The target is a glutaredoxin from an unclassified member of the Acidobacteriota, or possibly one domain of it: MTLTMYSRPGCHLCHDMKAVIERIAETLPLVLEEIDISTDPALETRYGLEIPVLMIGERKAAKYRVTENELRRLLLARNEEADRPDRPPFNPGPGR

The starting design is an 80-residue minibinder: SRRERLKREAKRDYDRIVDIMMRASDNIEEGPDKRELRELREELIRVRARLLQNEARAPFRNGLNMARVMIELIKRILAQ

In silico complex, binder last:
């Protein structure tokens, strides 16, 4: 499983979040991809006030900080809902 | 020691800044609550000013800068 972390050089919180991810990686098969937003103005605009930003797939899973317990829960929730949109059946009938 | 006390105080203030930043970011994304944003901005200003005066602030420069930008962003949101 690949996680993406948007970060900036010299970011104290980014180092802390990476440490959490590396601890989980000792027991779960995952790969962290780090993207330096300072190299791309569009990424700076999008994420600059929220870094570090952790993505699981295309979903923003965390910003600023994440605990090990919280990240494990997010990874489990991802697996349980990967193939099923969270959208209940609706009544498409004419009665509305 | 004085040096260790200043480091602990700087870390405490920085942790508070991060908490405020998280709450402000969530509020802005989920539909701004102007009353809450005003309160968050006021506290962010006070805590940031306290940290800026702390000699042990150097590790938190990126966060102090982000807080400055958030303070201005909230001001613009509140003016609308």
């Amino acid at each position: 499983m690949t996680l993406t972390m948007y970060s900036r050089p010299g970011c104290h919180l980014c180092h802390d979040m990476k440490a959490v991810i590396e601890r989980i990686a000792e027991t779960l098969p995952l790969v962290l991809e780090e993207i330096d937003i300072s190299t791309d103005p569009a990424l700076e605009t999008r994420y600059g006030l929220e870094i570090p930003v952790l993505m699981i797939g295309e979903r923003k899973a965390a910003k600023y900080r994440v605990t090990e317990n919280e990240l494990r829960r997010l990874l489990l929730a991802r697996n349980e809902e990967a193939d099923r949109p969270d959208r209940p059946p609706f009544n498409p009938g004419p009665g509305r | 020691s004085r040096r260790e006390r200043l480091k602990r105080e700087a870390k405490r203030d920085y942790d508070r800044i991060v908490d405020i930043m998280m709450r402000a970011s969530d509020n802005i994304e989920e539909g701004p609550d102007k009353r809450e944003l005003r309160e968050l901005r006021e506290e962010l200003i006070r805590v940031r000013a306290r940290l800026l005066q702390n000699e042990a602030r150097a590790p938190f420069r990126n966060g102090l800068n982000m807080a400055r930008v958030m303070i201005e962003l909230i001001k613009r949101i509140l003016a609308q």

The site on the target takes in helix residues H12 and L13, strand residues K60 and K63, and loop residues R8, G10, C11, G48 to I51, Y64 and R65. The binder meets it with helix 1, helix 3 and a loop. All structures and binding effects here are computed, not measured in a laboratory.

Each variant is compared with the baseline, the best design so far, which at first is the starting design.

## V18E+M66I

Does V18E+M66I bind more tightly or more loosely than the baseline? Far more loosely, the prediction says, with no reliable placement on the target. Binder V18 rests against target L13 and R65, and binder M66 against target L49 and I51. Glutamate puts a charge in a greasy patch and isoleucine shortens the reach, so either could be responsible.

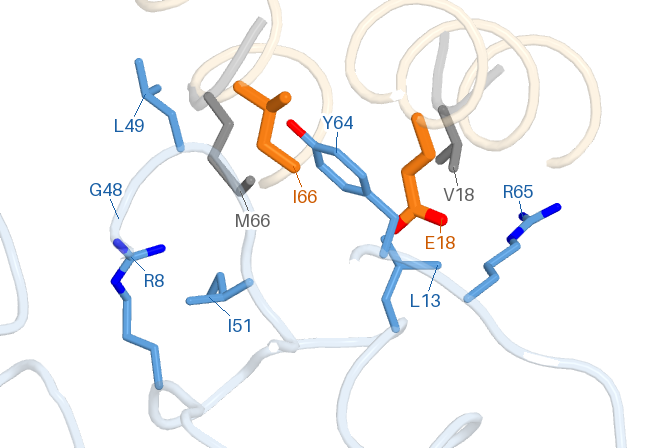
V18E+M66I overlaid on the earlier pose near target L13, L49, I51 and R65, with old side chains gray, new ones orange and target residues blue. These views use one predicted model apiece and draw its polar contacts as dashes; the text counts only contacts that most of the models share.

## K11E+D26L

Does K11E+D26L help or hurt? It is predicted to hurt badly, leaving the binding mode uncertain. K11E removes a positive charge near target R65, which looks sensible, but D26L gives up a salt bridge to target K63. That loss may outweigh any relief from repulsion.

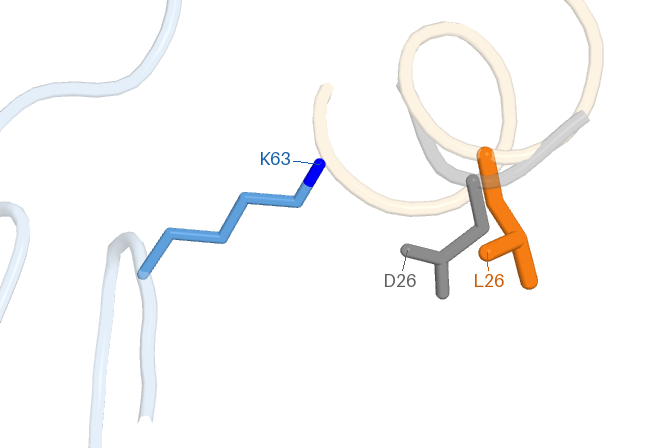
D26L beside target K63.

## M22F+N62R

What effect does M22F+N62R have on binding? An unfavourable one in the model, which settles on no clear pose. Binder M22 lies against target Y64, where a rigid ring may fit less easily. Binder N62 hydrogen-bonds to target R8, and arginine would set one positive charge against another.

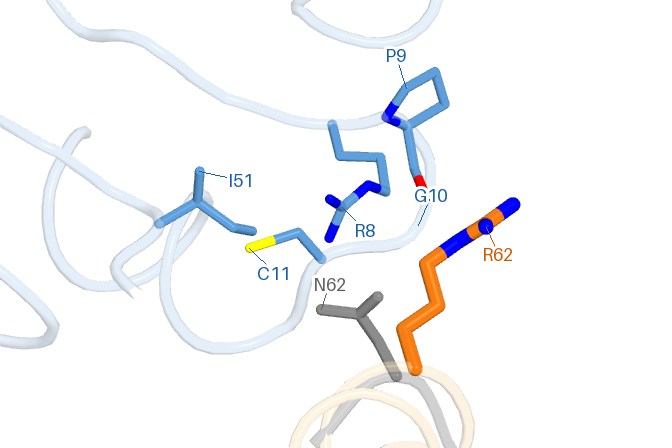
N62R near target R8, C11 and I51.

## D15Q+E29K

Is binding tighter or looser with D15Q+E29K? Much looser, as predicted, and no dependable pose emerges. Binder D15 forms a salt bridge with target R65, and binder E29 with target K60 and K63. Although E29 also sits near the target's acidic E50, neutralising one acid and reversing the other probably spoils the overall charge match.

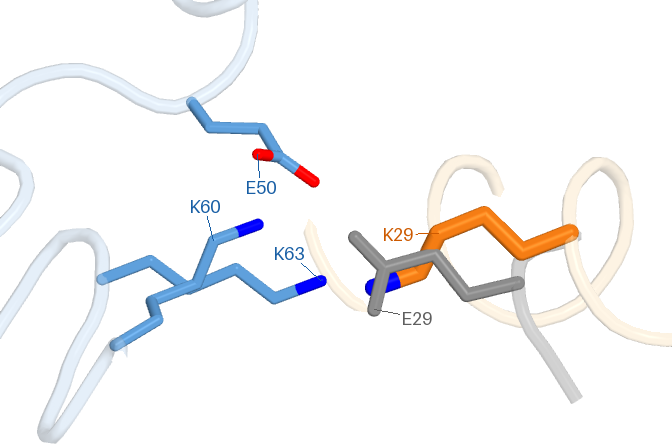
E29K among target E50, K60 and K63.

## V18D+E29Y

Does V18D+E29Y help or hurt? It hurts the predicted binding severely, and the binder cannot be placed with confidence. Aspartate brings a charge to the nonpolar contact with target L13, while tyrosine cannot replace the salt bridges to target K60 and K63. Both are plausible costs.

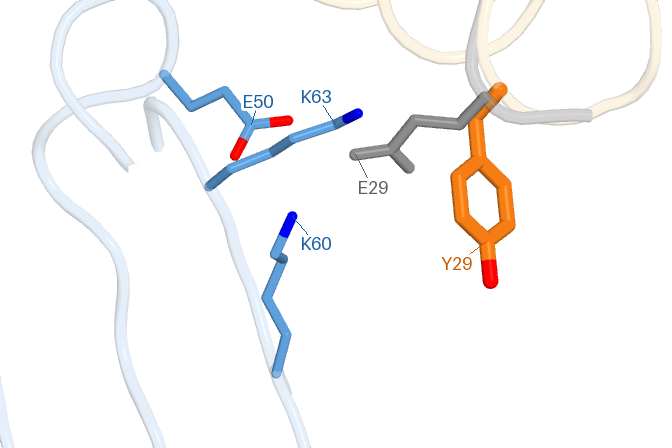
E29Y overlaid on the earlier pose, with target E50, K60 and K63.

## P59F+F60H

How does P59F+F60H affect binding? Very unfavourably, by prediction, with no trustworthy pose. In the binder's loop, P59 grazes target H12 and F60 packs against it. Losing proline may loosen the loop, and histidine offers a smaller, more polar ring.

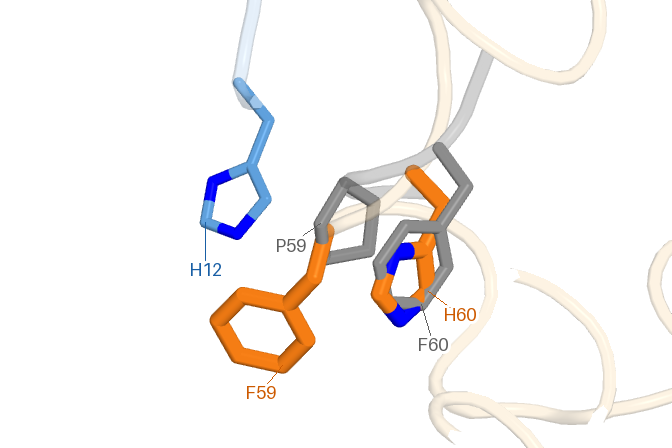
P59F+F60H beside target H12.

## M21P+V69Y

Does M21P+V69Y hold the target more tightly or more loosely? More loosely in the model, and its position is unresolved. Binder M21 touches target Y64 from within helix 1, which proline is likely to distort. Binder V69 touches target L49, where tyrosine may be too large.

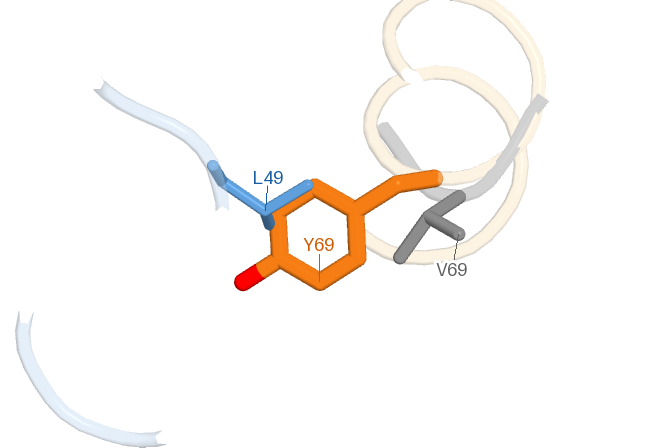
V69Y overlaid on the earlier pose, next to target L49.

## F60Y+V69G

Does F60Y+V69G help or hurt? It helps greatly, according to the prediction, and becomes the baseline. Binder Y60 keeps the ring contact with target H12, while G69 only brushes target L49. New packing appears along helix 3: binder N62 meets target C11, binder M66 meets target Y64, and binder L73 meets target L49.

Removing the valine side chain may let the helix settle closer, though the credit belongs to the pair.

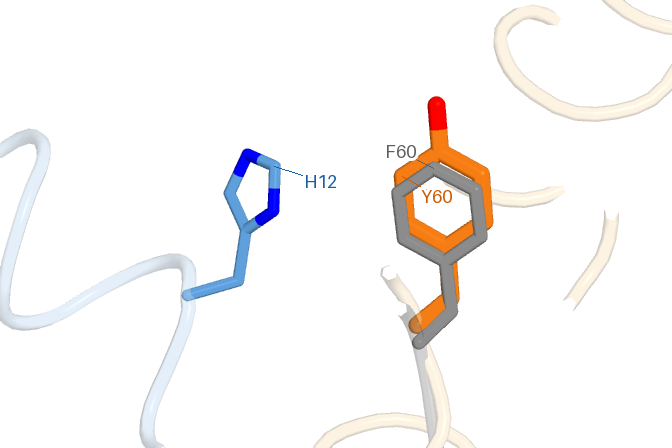
F60Y beside target H12.

## Y14K+D26L

What does Y14K+D26L do to binding? Predicted binding suffers heavily, and no convincing pose remains. Lysine replaces the ring lying on target L13 and brings positive charge toward target R65. D26L again removes the salt bridge to target K63, making it a suspect, though it has not been tested alone.

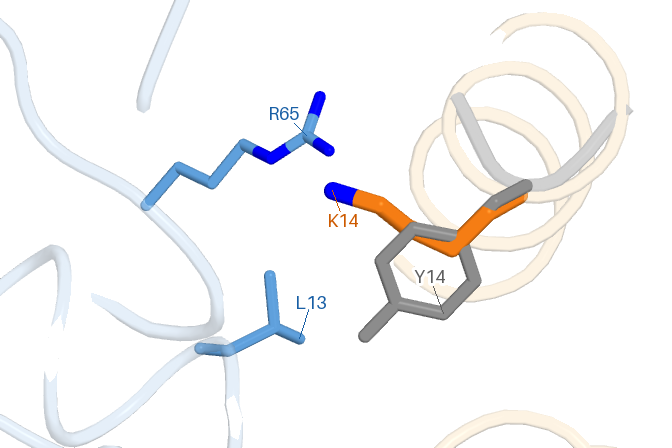
Y14K overlaid on the earlier pose, with target L13 and R65.

## V18F+R23K

Is V18F+R23K a tighter or a looser binder? A far looser one, computationally. Binder F18 still touches target L13, but trades the contact with target R65 for Y64, and binder M22 now meets target K63. Position 23 has no lasting contact before or after, so the likelier cause is a bulky ring crowding the valine's space.

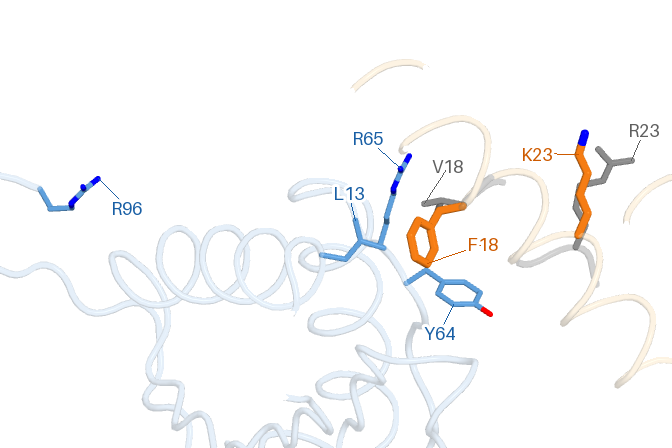
V18F+R23K with target L13, Y64, R65 and R96.

## R23A

Does R23A help or hurt? Neither: predicted binding is about the same, and the baseline keeps R23. Neither arginine nor alanine engages the target consistently. This tolerance strengthens the case that V18F caused the previous drop.

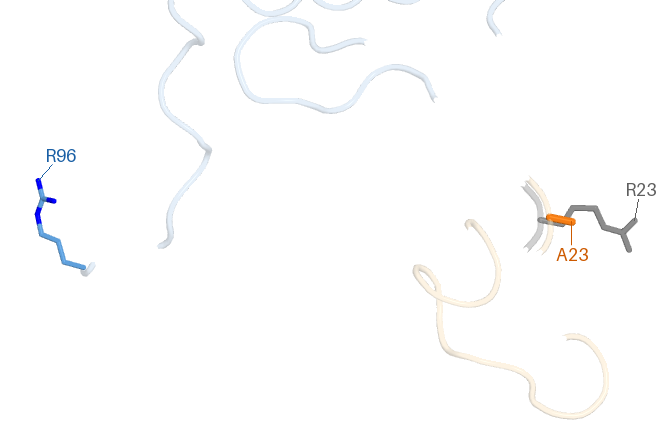
R23A with target R96.

## D15Q

What is the effect of D15Q alone? It is unfavourable, with weaker computed binding. The salt bridge to target R65 dwindles to a glancing contact from neutral glutamine. Binder D19 pairs with R65 instead, but evidently does not make up the loss, suggesting that position 15 is the better place for the acid.

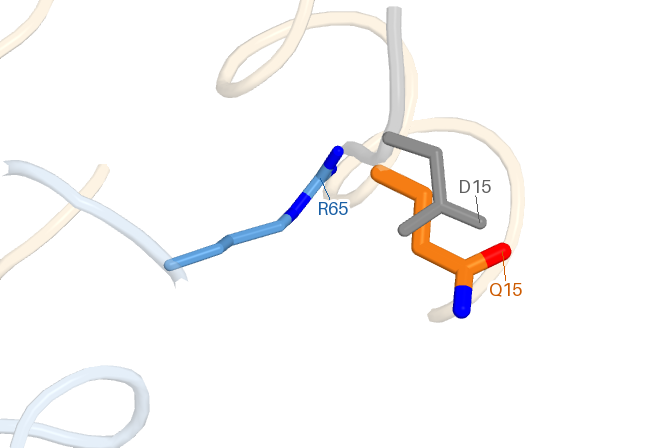
D15Q beside target R65.

## D19Q+L73K

Does D19Q+L73K bind more tightly or more loosely? More tightly, the model indicates, and both mutations join the baseline. Binder position 19 has no persistent contact as either residue. K73 packs against target L49 as leucine did, presumably using its hydrocarbon stem. The contacts do not explain the gain or show which mutation supplies it.

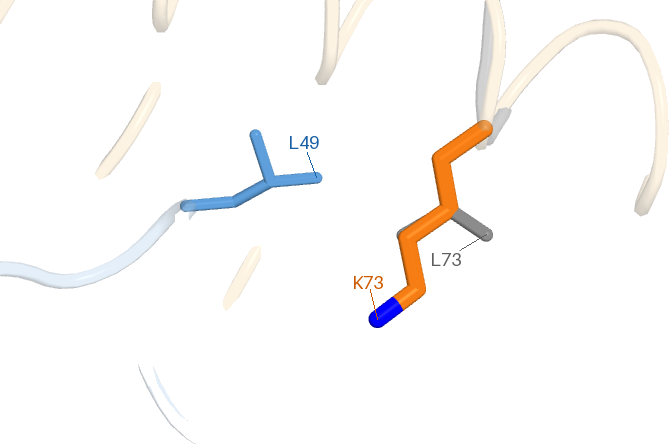
L73K beside target L49.

## Y14H

Does Y14H help or hurt? It helps predicted binding and is carried into the baseline. Histidine packs against target L13, just as tyrosine did. This single mutation earns the credit, but the reason is unclear; perhaps a smaller ring fits more comfortably.

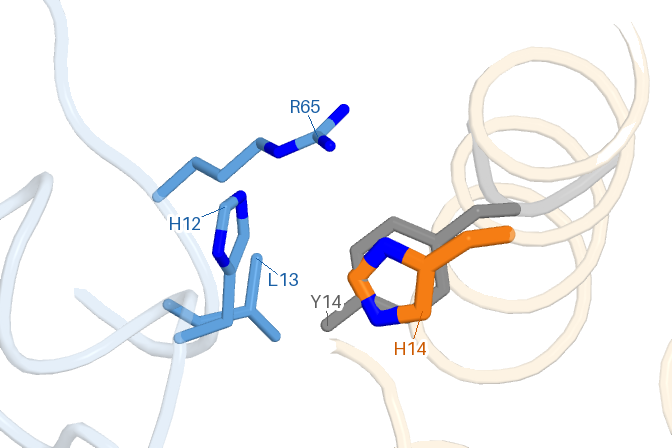
Y14H near target H12, L13 and R65.

## D15A+K73E

How does binding respond to D15A+K73E? Unfavourably, in the calculation. Binder A15 hardly reaches target R65, while binder E73 keeps the packing on target L49. The lost salt bridge echoes D15Q and could account for the decline, though the charge reversal at 73 may contribute.

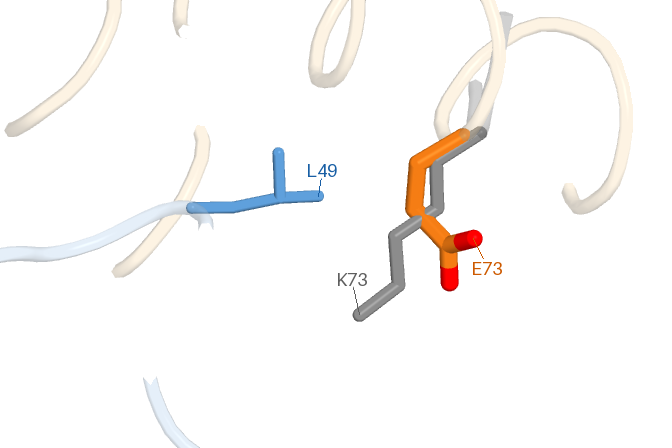
K73E beside target L49.

## S25I+D26G

Does S25I+D26G tighten or loosen binding? It is predicted to loosen it greatly, and the binder adopts a different pose. Binder S25 had hydrogen-bonded to target E50 and K63, and binder D26 had paired with K63. Now I25 lies against target L28, outside the original site, and G26 has no stable partner. Those polar contacts probably help hold helix 1 in position.

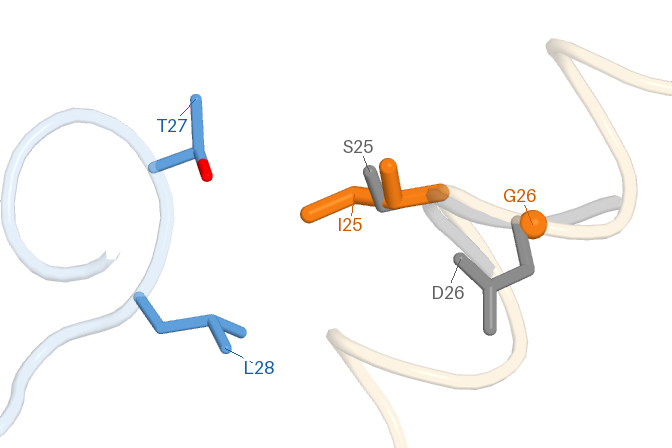
S25I+D26G near target T27 and L28, with the old binder overlaid on the new pose.

## M66S+K73D

Does M66S+K73D help or hurt? It hurts a great deal in the prediction. Binder M66 spans target L49, E50, I51 and Y64, whereas serine only skims G48 and L49. Binder D73 scarcely reaches target L49, and binder V18 loses its contact with target Y64. Both replacements are short and polar, and likely leave this hydrophobic patch poorly covered.

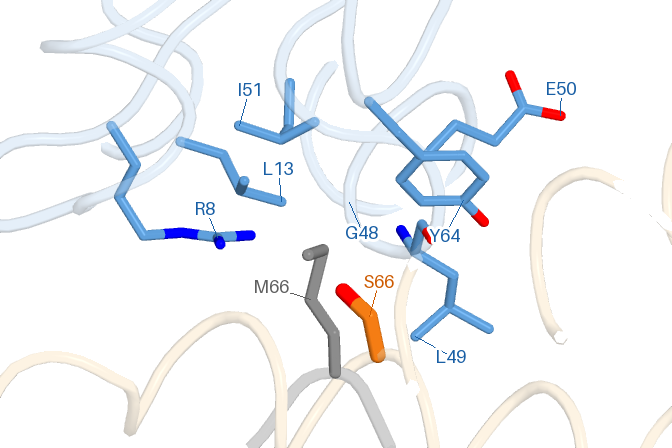
M66S near target G48, L49, E50, I51 and Y64.

## V18L+Y60F

What effect does V18L+Y60F have? An unfavourable one: modelled binding weakens. Binder L18 retains valine's contacts with target L13, Y64 and R65, but binder F60 no longer holds steadily against target H12. Around target K63, binder M22 gains packing while binder E29 loses its salt bridge. The larger leucine may shift helix 1, or the tyrosine hydroxyl may matter; the pair leaves this open.

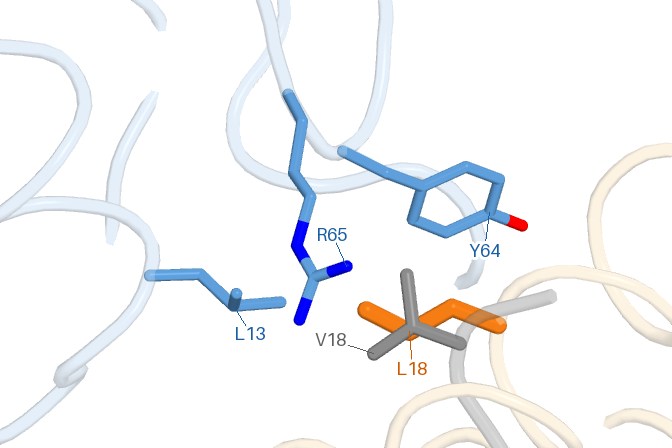
V18L among target L13, Y64 and R65.

## What this target wants

The best design carries Y14H+D19Q+F60Y+V69G+L73K. It is predicted to bind far better than the starting design, with a confidently modelled interface.

Its sequence is: SRRERLKREAKRDHDRIVQIMMRASDNIEEGPDKRELRELREELIRVRARLLQNEARAPYRNGLNMARGMIEKIKRILAQ

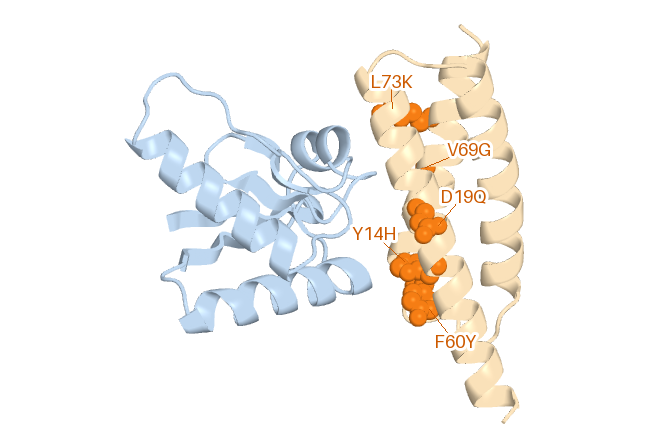
The final complex, with the target pale blue, the binder pale orange and side chains that differ from the start shown as orange spheres.

The predictions favour a nonpolar centre on helix 1. Binder V18 fits against target L13, Y64 and R65, binder M21 and M22 cover target Y64, and a ring at binder position 14 lies on target L13, with histidine preferred to tyrosine. Around that centre they favour acids facing the target's positive charges: binder D15 for R65, D26 for K63, and E29 for K60 and K63. Binder S25 adds hydrogen bonds to target E50 and K63.

In the loop and helix 3, the favoured arrangement has binder Y60 on target H12, and the small, polar binder N62 at target R8 and C11. The long, flexible binder M66 covers target L49, I51 and Y64. Glycine at binder position 69 appears to leave room for close approach, and lysine at 73 is long enough to reach target L49.

The predictions argue against removing the helix 1 acids, putting charge or extra bulk at position 18, adding positive charge opposite the target's arginines and lysines, placing proline within helix 1, or shortening 66 and 73. Most of these lessons come from paired mutations and remain inferences. The most direct evidence is that H14 improves predicted binding, D15 supports it, and R23 can become alanine with little effect.